# Nanobody mutations at the surface of an Ada metal-binding domain protein

The target was a protein containing an Ada DNA repair metal-binding domain, and the sequence used may represent only one domain of it.

Target sequence: MSRPFLLLGPQGQPVQSTEPGTLGGHRQSRIYGRLDCPAALRAMARGGYVAHRVFFLDEATARSAGYRPCAVCMPGEYAKWKVQYSM

The site combined a helical surface (including Pro38, Leu41, Met44, Ala45 and Val50), strand residues (Phe5, Leu6 and Arg53 to Phe55) and loops bearing Arg3, Pro20, Arg27, Leu35 and Asp36. The binder was a 118-residue nanobody, numbered sequentially along its chain rather than by an antibody convention.

Starting nanobody: QVQLVESGGGLVQAGGSLRLSCAASGSTYPAPLMGWYRQAPGKQRDFLAVINLRGLTVYADSVKGRFTISRDNAKNTAYLQMNSLKVEDTAVYYCAAETRRDANKLYWGQGTQVTVSS

Backbone model:
Amino acid sequence: MSRPFLLLGPQGQPVQSTEPGTLGGHRQSRIYGRLDCPAALRAMARGGYVAHRVFFLDEATARSAGYRPCAVCMPGEYAKWKVQYSM
Amino acid sequence: QVQLVESGGGLVQAGGSLRLSCAASGSTYPAPLMGWYRQAPGKQRDFLAVINLRGLTVYADSVKGRFTISRDNAKNTAYLQMNSLKVEDTAVYYCAAETRRDANKLYWGQGTQVTVSS
Repeated sequence: MSRPFLLLGPQGQPVQSTEPGTLGGHRQSRIYGRLDCPAALRAMARGGYVAHRVFFLDEATARSAGYRPCAVCMPGEYAKWKVQYSM
Repeated sequence: QVQLVESGGGLVQAGGSLRLSCAASGSTYPAPLMGWYRQAPGKQRDFLAVINLRGLTVYADSVKGRFTISRDNAKNTAYLQMNSLKVEDTAVYYCAAETRRDANKLYWGQGTQVTVSS
């Protein structure tokens, strides 16, 4: 268990971390979500998902990297994000 | 280091059942996603089923209604119950897991052979 975790940092760059990611993301859509997201399940079923799968330490990092919250598994955060980008 | 070990494969007559297990060892936490895939000779590896930490599942259409994925988070183990097996289900069955250790990576088991005879 000695290998560090490979996550994305606040500029979307690869970073090594001693802590596991708490959120997952999809590099092409620029969406982040909970690790138990049902949309991620469906994406795995369609294939190709793993090549774009990334992980973030926390929500602040994902937002700084330019990802938006998933409307399915994080609807409250998505609503807050959408209002911000509508104004 | 995370290792995935499949078991439960073998030879079975068409119409029969098998239950596969996939134990994830060396993990410090339950895998967020665990799934089952299969590969017949000369074909691409096909998705079968995936399950998340909350027990939500997605199945490939070809196995929906016949196969059931489940998991035991305390044992970090996933199961695939396969009923009404057909000759076309003959393949090597692989377990896969997302471990949050590496971006862009699933961990894979070495596979277990399932052979369905008519």

All structures and outcomes described here were computed, and none was measured. Every mutation was made in the nanobody, and each mutant was compared with the parent sequence, meaning the best design up to that point.

## CDR1 and CDR3 beside the target's strands

Binding with P32I, in CDR1, was predicted to improve greatly. Proline had packed against target Leu35, and isoleucine kept that contact while also reaching target Phe55. Nanobody Ala103 gained packing on Phe55 too, although nanobody Leu33 lost its contact with target Leu41. The branched hydrocarbon side chain probably filled this nonpolar patch more completely than the compact proline ring. P32I entered the parent sequence.

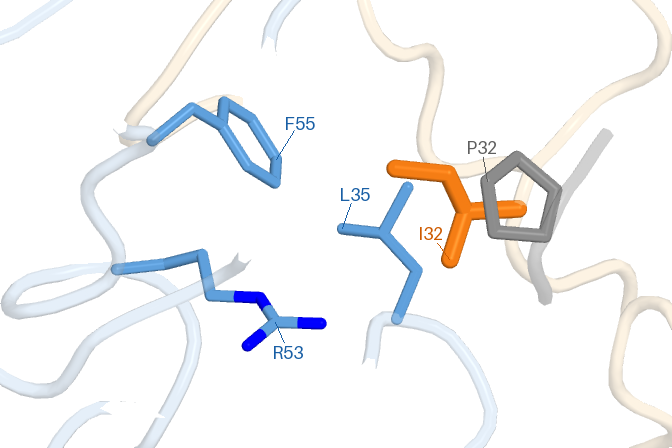
P32I beside target Leu35, Arg53 and Phe55, with the old side chain in gray, the new one in orange and target residues in blue. Each close-up shows one of several predicted models, with close polar atoms joined by dashes; the discussion ignores those that don't recur across predictions.

In predicted binding, the CDR3 mutant N104Y was impaired. Asparagine had hydrogen-bonded to target Arg27 and to the backbone of target Ala51 and Arg53. Tyrosine instead packed against target Arg27, His52, Arg53 and Val54, and the hydrogen bonds at this position disappeared. The added packing apparently could not replace a small amide suited to the target's exposed backbone. Asn104 was retained.

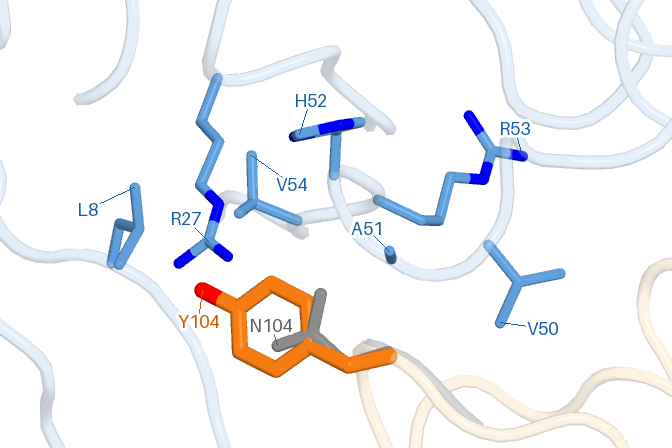
N104Y with target Leu8, Arg27 and Val50 to Val54.

Swapping in K105E, also in CDR3, was expected to leave the nanobody a much weaker binder. Lysine had only grazed target Val50, and glutamate made no persistent contact. Elsewhere, nanobody Asn52 lost packing on target Asp36, and nanobody Arg101 lost its hydrogen bond to the backbone of target Arg3. The charge reversal may have disturbed the loop, but the local contacts did not explain so large an effect. Lys105 stayed.

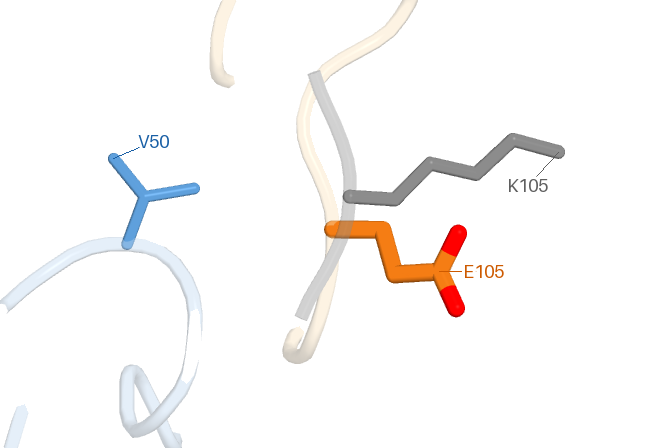
K105E near target Val50.

## CDR2 around target Asp36 and Pro38

The sequence containing T57S was modelled to bind about as tightly as the parent sequence. Threonine and serine each only brushed target Leu41, so the methyl group that distinguishes them seemed to contribute little. The mutation was not carried forward.

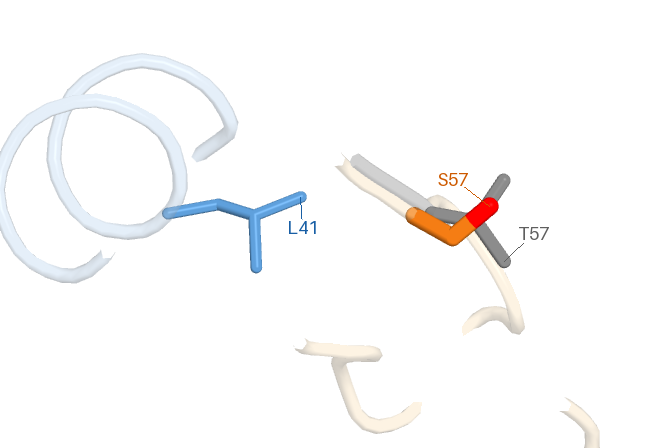
T57S near target Leu41.

After L56M, predicted binding to the target was essentially unchanged. Leucine and methionine both packed on target Pro38, suggesting that its ring could accommodate either a branched or a linear nonpolar partner. Leu56 was kept.

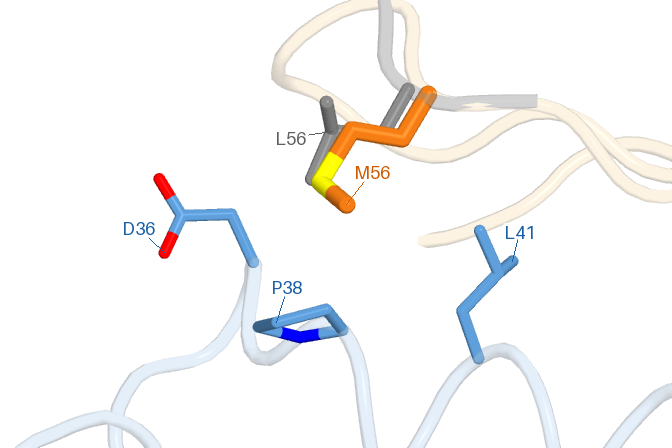
L56M with target Asp36, Pro38 and Leu41.

Binding with R54L was predicted to worsen. The nanobody's arginine had packed on target Asp36 and formed a salt bridge with it, while lying near the like-charged target Arg34. Leucine preserved the packing but removed both electrostatic interactions. The salt bridge was evidently worth more than relief from the nearby positive charge, and the arginine remained.

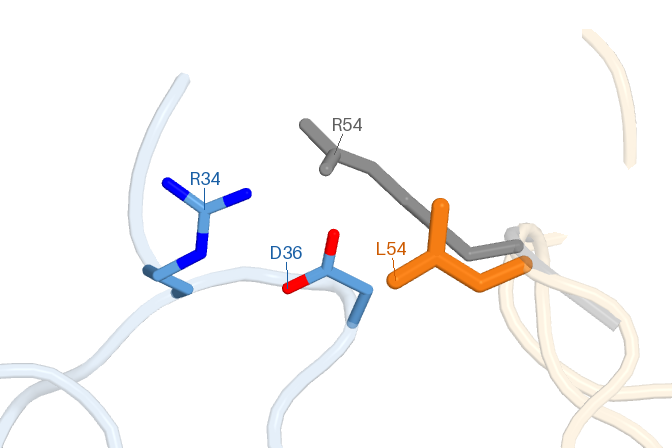
R54L beside target Arg34 and Asp36.

## Along CDR3

The R100S mutant was severely impaired in predicted binding. Arginine had packed on target Pro20 and Leu35. Serine lost these contacts, instead packing on target Gly21 and Phe55 and hydrogen-bonding to the Gly21 backbone, while nanobody Ala103 lost its packing on Phe55. With no salt bridge at stake, arginine's value probably lay in its reach and the nonpolar stretch of its side chain. The mutation was discarded.

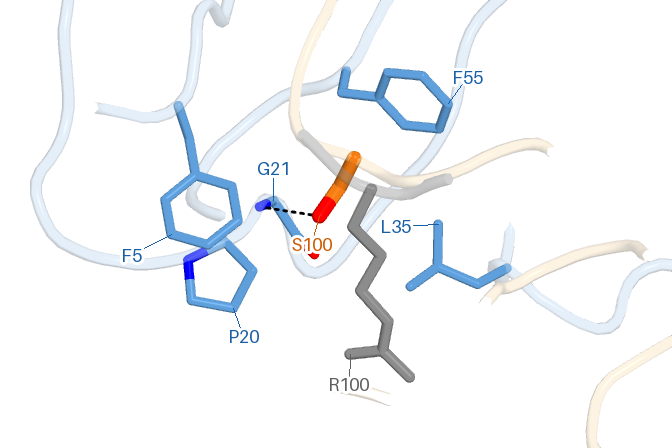
R100S with target Phe5, Pro20, Gly21, Leu35 and Phe55.

Introducing R101N was expected to weaken binding. Despite their like charges, nanobody Arg101 had packed on target Arg3 and hydrogen-bonded to its backbone. It had also packed on target Phe5 and made a main-chain hydrogen bond with target Leu6. Asparagine retained only the Phe5 packing, so the longer residue probably helped hold CDR3 along the target's N-terminal segment. Arg101 was retained.

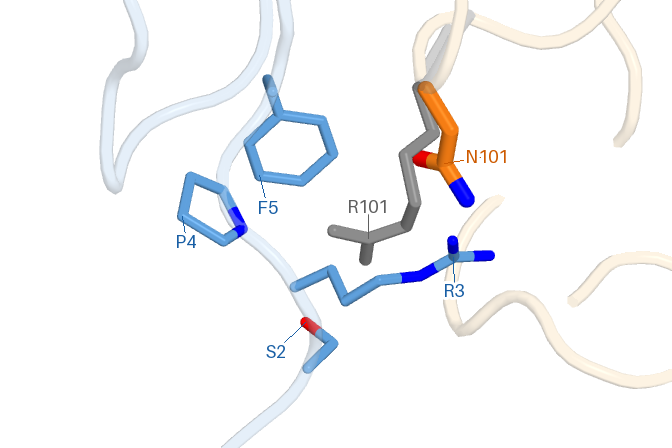
R101N with target Ser2, Arg3, Pro4 and Phe5.

The sequence containing A103P was modelled to bind the target more tightly. Alanine had packed only on target Phe55, whereas proline also packed on target Leu6, Arg53 and Val54. Neighbouring nanobody Asn104 lost its main-chain hydrogen bond with target Arg53. The broader packing, perhaps aided by proline's stiffening of the loop, appeared to outweigh that loss. The parent sequence became P32I+A103P.

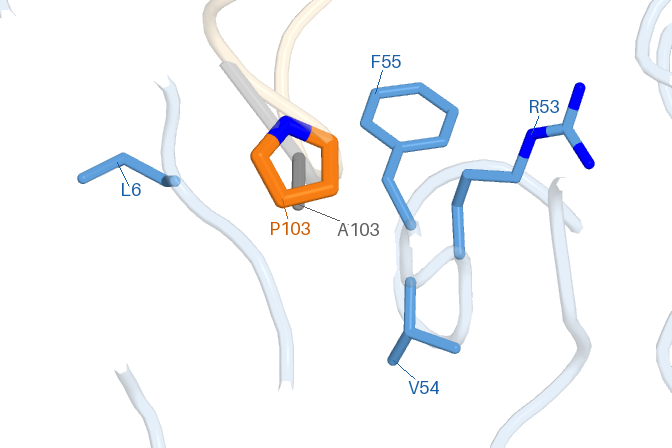
A103P against target Leu6, Arg53, Val54 and Phe55.

After Y107D, predicted binding to the target was sharply reduced. Tyrosine had made only marginal contact with target Arg3, and aspartate made no lasting contact despite its complementary charge. Packing was lost between nanobody Ile32 and target Phe55, nanobody Asn52 and target Asp36, and nanobody Glu98 and target Met44, although nanobody Leu33 regained target Leu41. Such scattered changes suggested that the aromatic ring supported the nanobody's binding conformation. Tyr107 stayed.

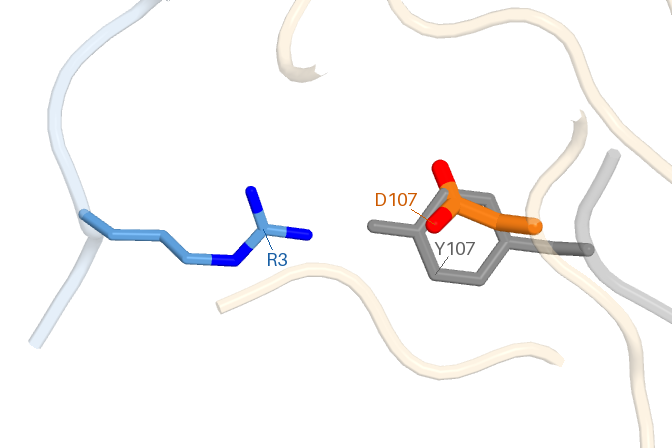
Y107D near target Arg3.

Binding with L106I was predicted to worsen greatly. Both isomers packed on target Val50, and the only contact lost was the packing of nanobody Glu98 on target Phe55. Branching closer to the backbone may have shifted CDR3, but the contacts gave little account of the size of the penalty. Leu106 was kept.

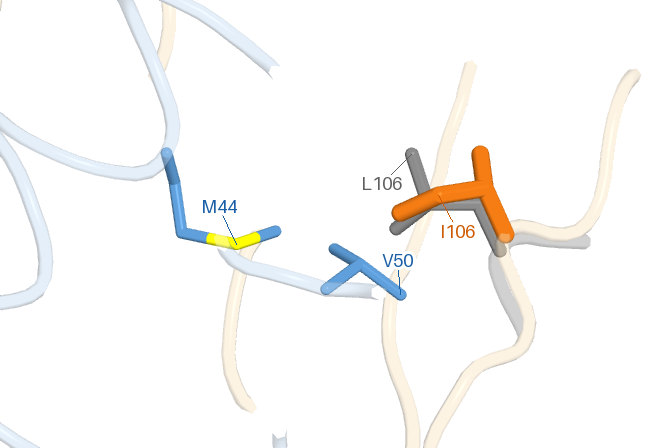
L106I beside target Met44 and Val50.

## Across the CDRs, from target Leu35 to Phe55

In predicted binding, the CDR2 mutant R54D was impaired. Arginine had formed a salt bridge with target Asp36 and a hydrogen bond to its backbone. Aspartate still packed there but lost both interactions and set one negative charge beside another. Together with R54L, this pointed to the lost charge pairing as the likely common cause. The mutation was not adopted.

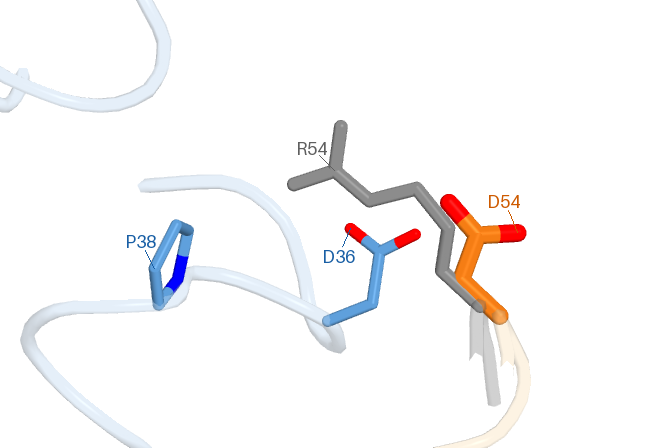
R54D with target Asp36 and Pro38.

Swapping in P103E, in CDR3, was expected to leave a far weaker binder. Glutamate gained a salt bridge with target Arg27 and kept contact with target Leu6, but gave up proline's packing on target Arg53, Val54 and Phe55. Nanobody Asn104 also lost a hydrogen bond to the backbone of target Val50. Across alanine, proline and glutamate, this position appeared to reward close nonpolar packing over an added ion pair. Pro103 remained.

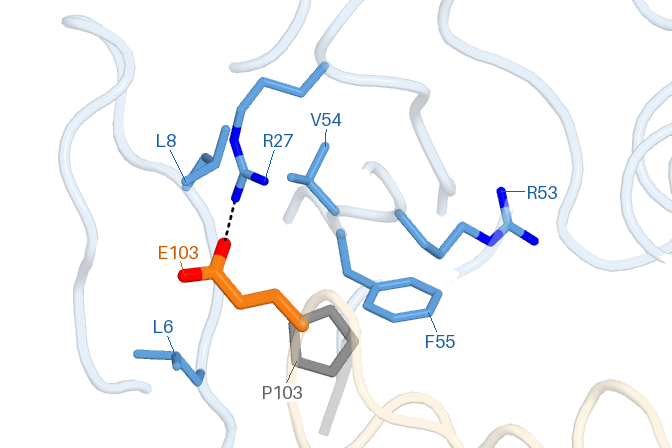
P103E with target Leu6, Leu8, Arg27, Arg53, Val54 and Phe55.

The sequence containing L53V, in CDR2, was modelled to bind with much the same tightness. Leucine had no steady contact with the target, and valine merely skimmed target Asp36. Nanobody Arg100 gained a hydrogen bond to the backbone of target Gly21, without evident benefit. The parent sequence was left as it was.

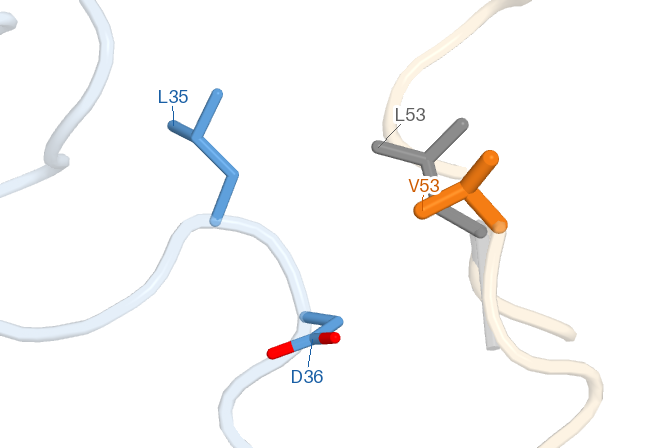
L53V near target Leu35 and Asp36.

After L33I, in CDR1, predicted binding to the target was improved. Leucine had packed on target Met44 alone, whereas isoleucine engaged both Met44 and Leu41. Because the two residues share size and hydrophobicity, the gain probably came from a better fit to this face of the helix. The parent sequence became P32I+L33I+A103P.

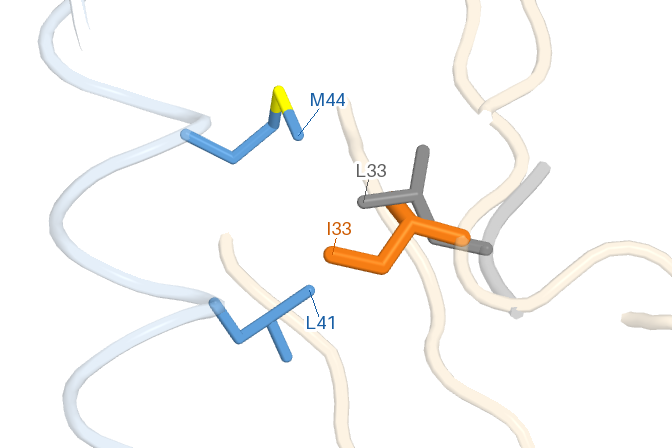
L33I against target Leu41 and Met44.

Binding with N52R, in CDR2, was predicted to worsen greatly. Asparagine had hydrogen-bonded to the backbone of target Asp36 and packed on Asp36 and Leu41. The mutant could not be placed reliably on the target, so no contacts could be assigned to the arginine. Its long side chain may have been too large for the space, even with an acidic residue nearby. Asn52 was retained.

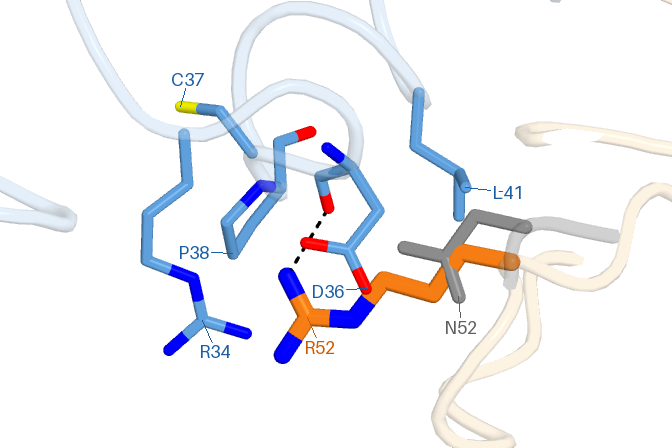
N52R with target Arg34, Asp36, Cys37, Pro38 and Leu41.

The CDR2 mutant L53S was essentially unchanged in predicted binding. Leucine lay at the fringe of target Leu35 and Asp36, and serine lightly touched Asp36 alone. As with valine, the result suggested a peripheral position tolerant of smaller side chains. The mutation was not carried forward.

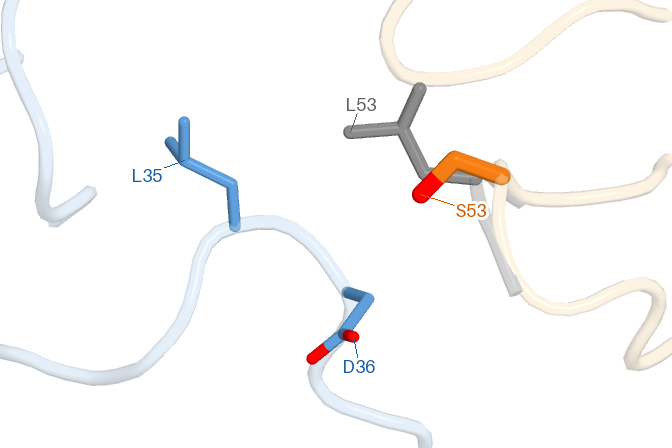
L53S near target Leu35 and Asp36.

## The assembled interface

The best design overall was P32I+L33I+A103P. It was predicted to bind far better than the starting nanobody, and its interface was modelled with confidence.

Final nanobody: QVQLVESGGGLVQAGGSLRLSCAASGSTYPAIIMGWYRQAPGKQRDFLAVINLRGLTVYADSVKGRFTISRDNAKNTAYLQMNSLKVEDTAVYYCAAETRRDPNKLYWGQGTQVTVSS

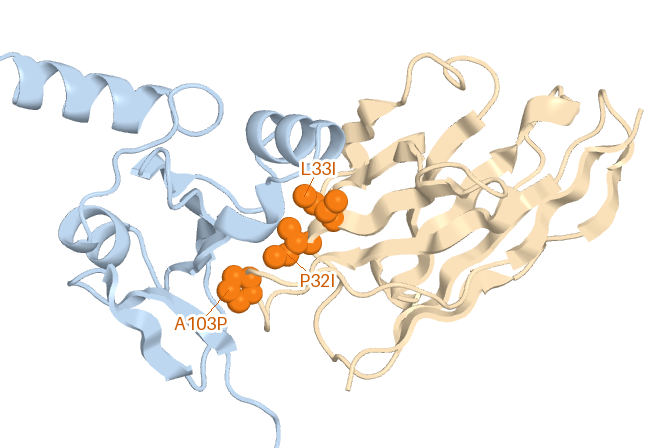
The final complex, with the target in pale blue, the nanobody in pale orange and the side chains that differ from the start as orange spheres.

The predictions favored closely fitted nonpolar side chains at three nanobody positions: Ile32 against target Leu35 and Phe55, Ile33 against target Leu41 and Met44, and Pro103 against the target's strands. They also favored small amides at nanobody positions 52 and 104 to hydrogen-bond with the target backbone, a positive charge at position 54 to pair with target Asp36, and long arginines at positions 100 and 101 to reach target Pro20, Phe5 and Arg3. Salt bridges from nanobody Glu98 to target Arg53 and from nanobody Asp102 to target Arg3 were present in the final model, but these nanobody positions were not varied.

Nanobody positions 53, 56 and 57 tolerated the substitutions tried. The predictions disfavored bulky replacements for either asparagine, shorter replacements for the arginines, and isoleucine in place of Leu106. They also argued against adding acidic residues at nanobody positions 54, 103, 105 or 107, even where a target arginine lay close by.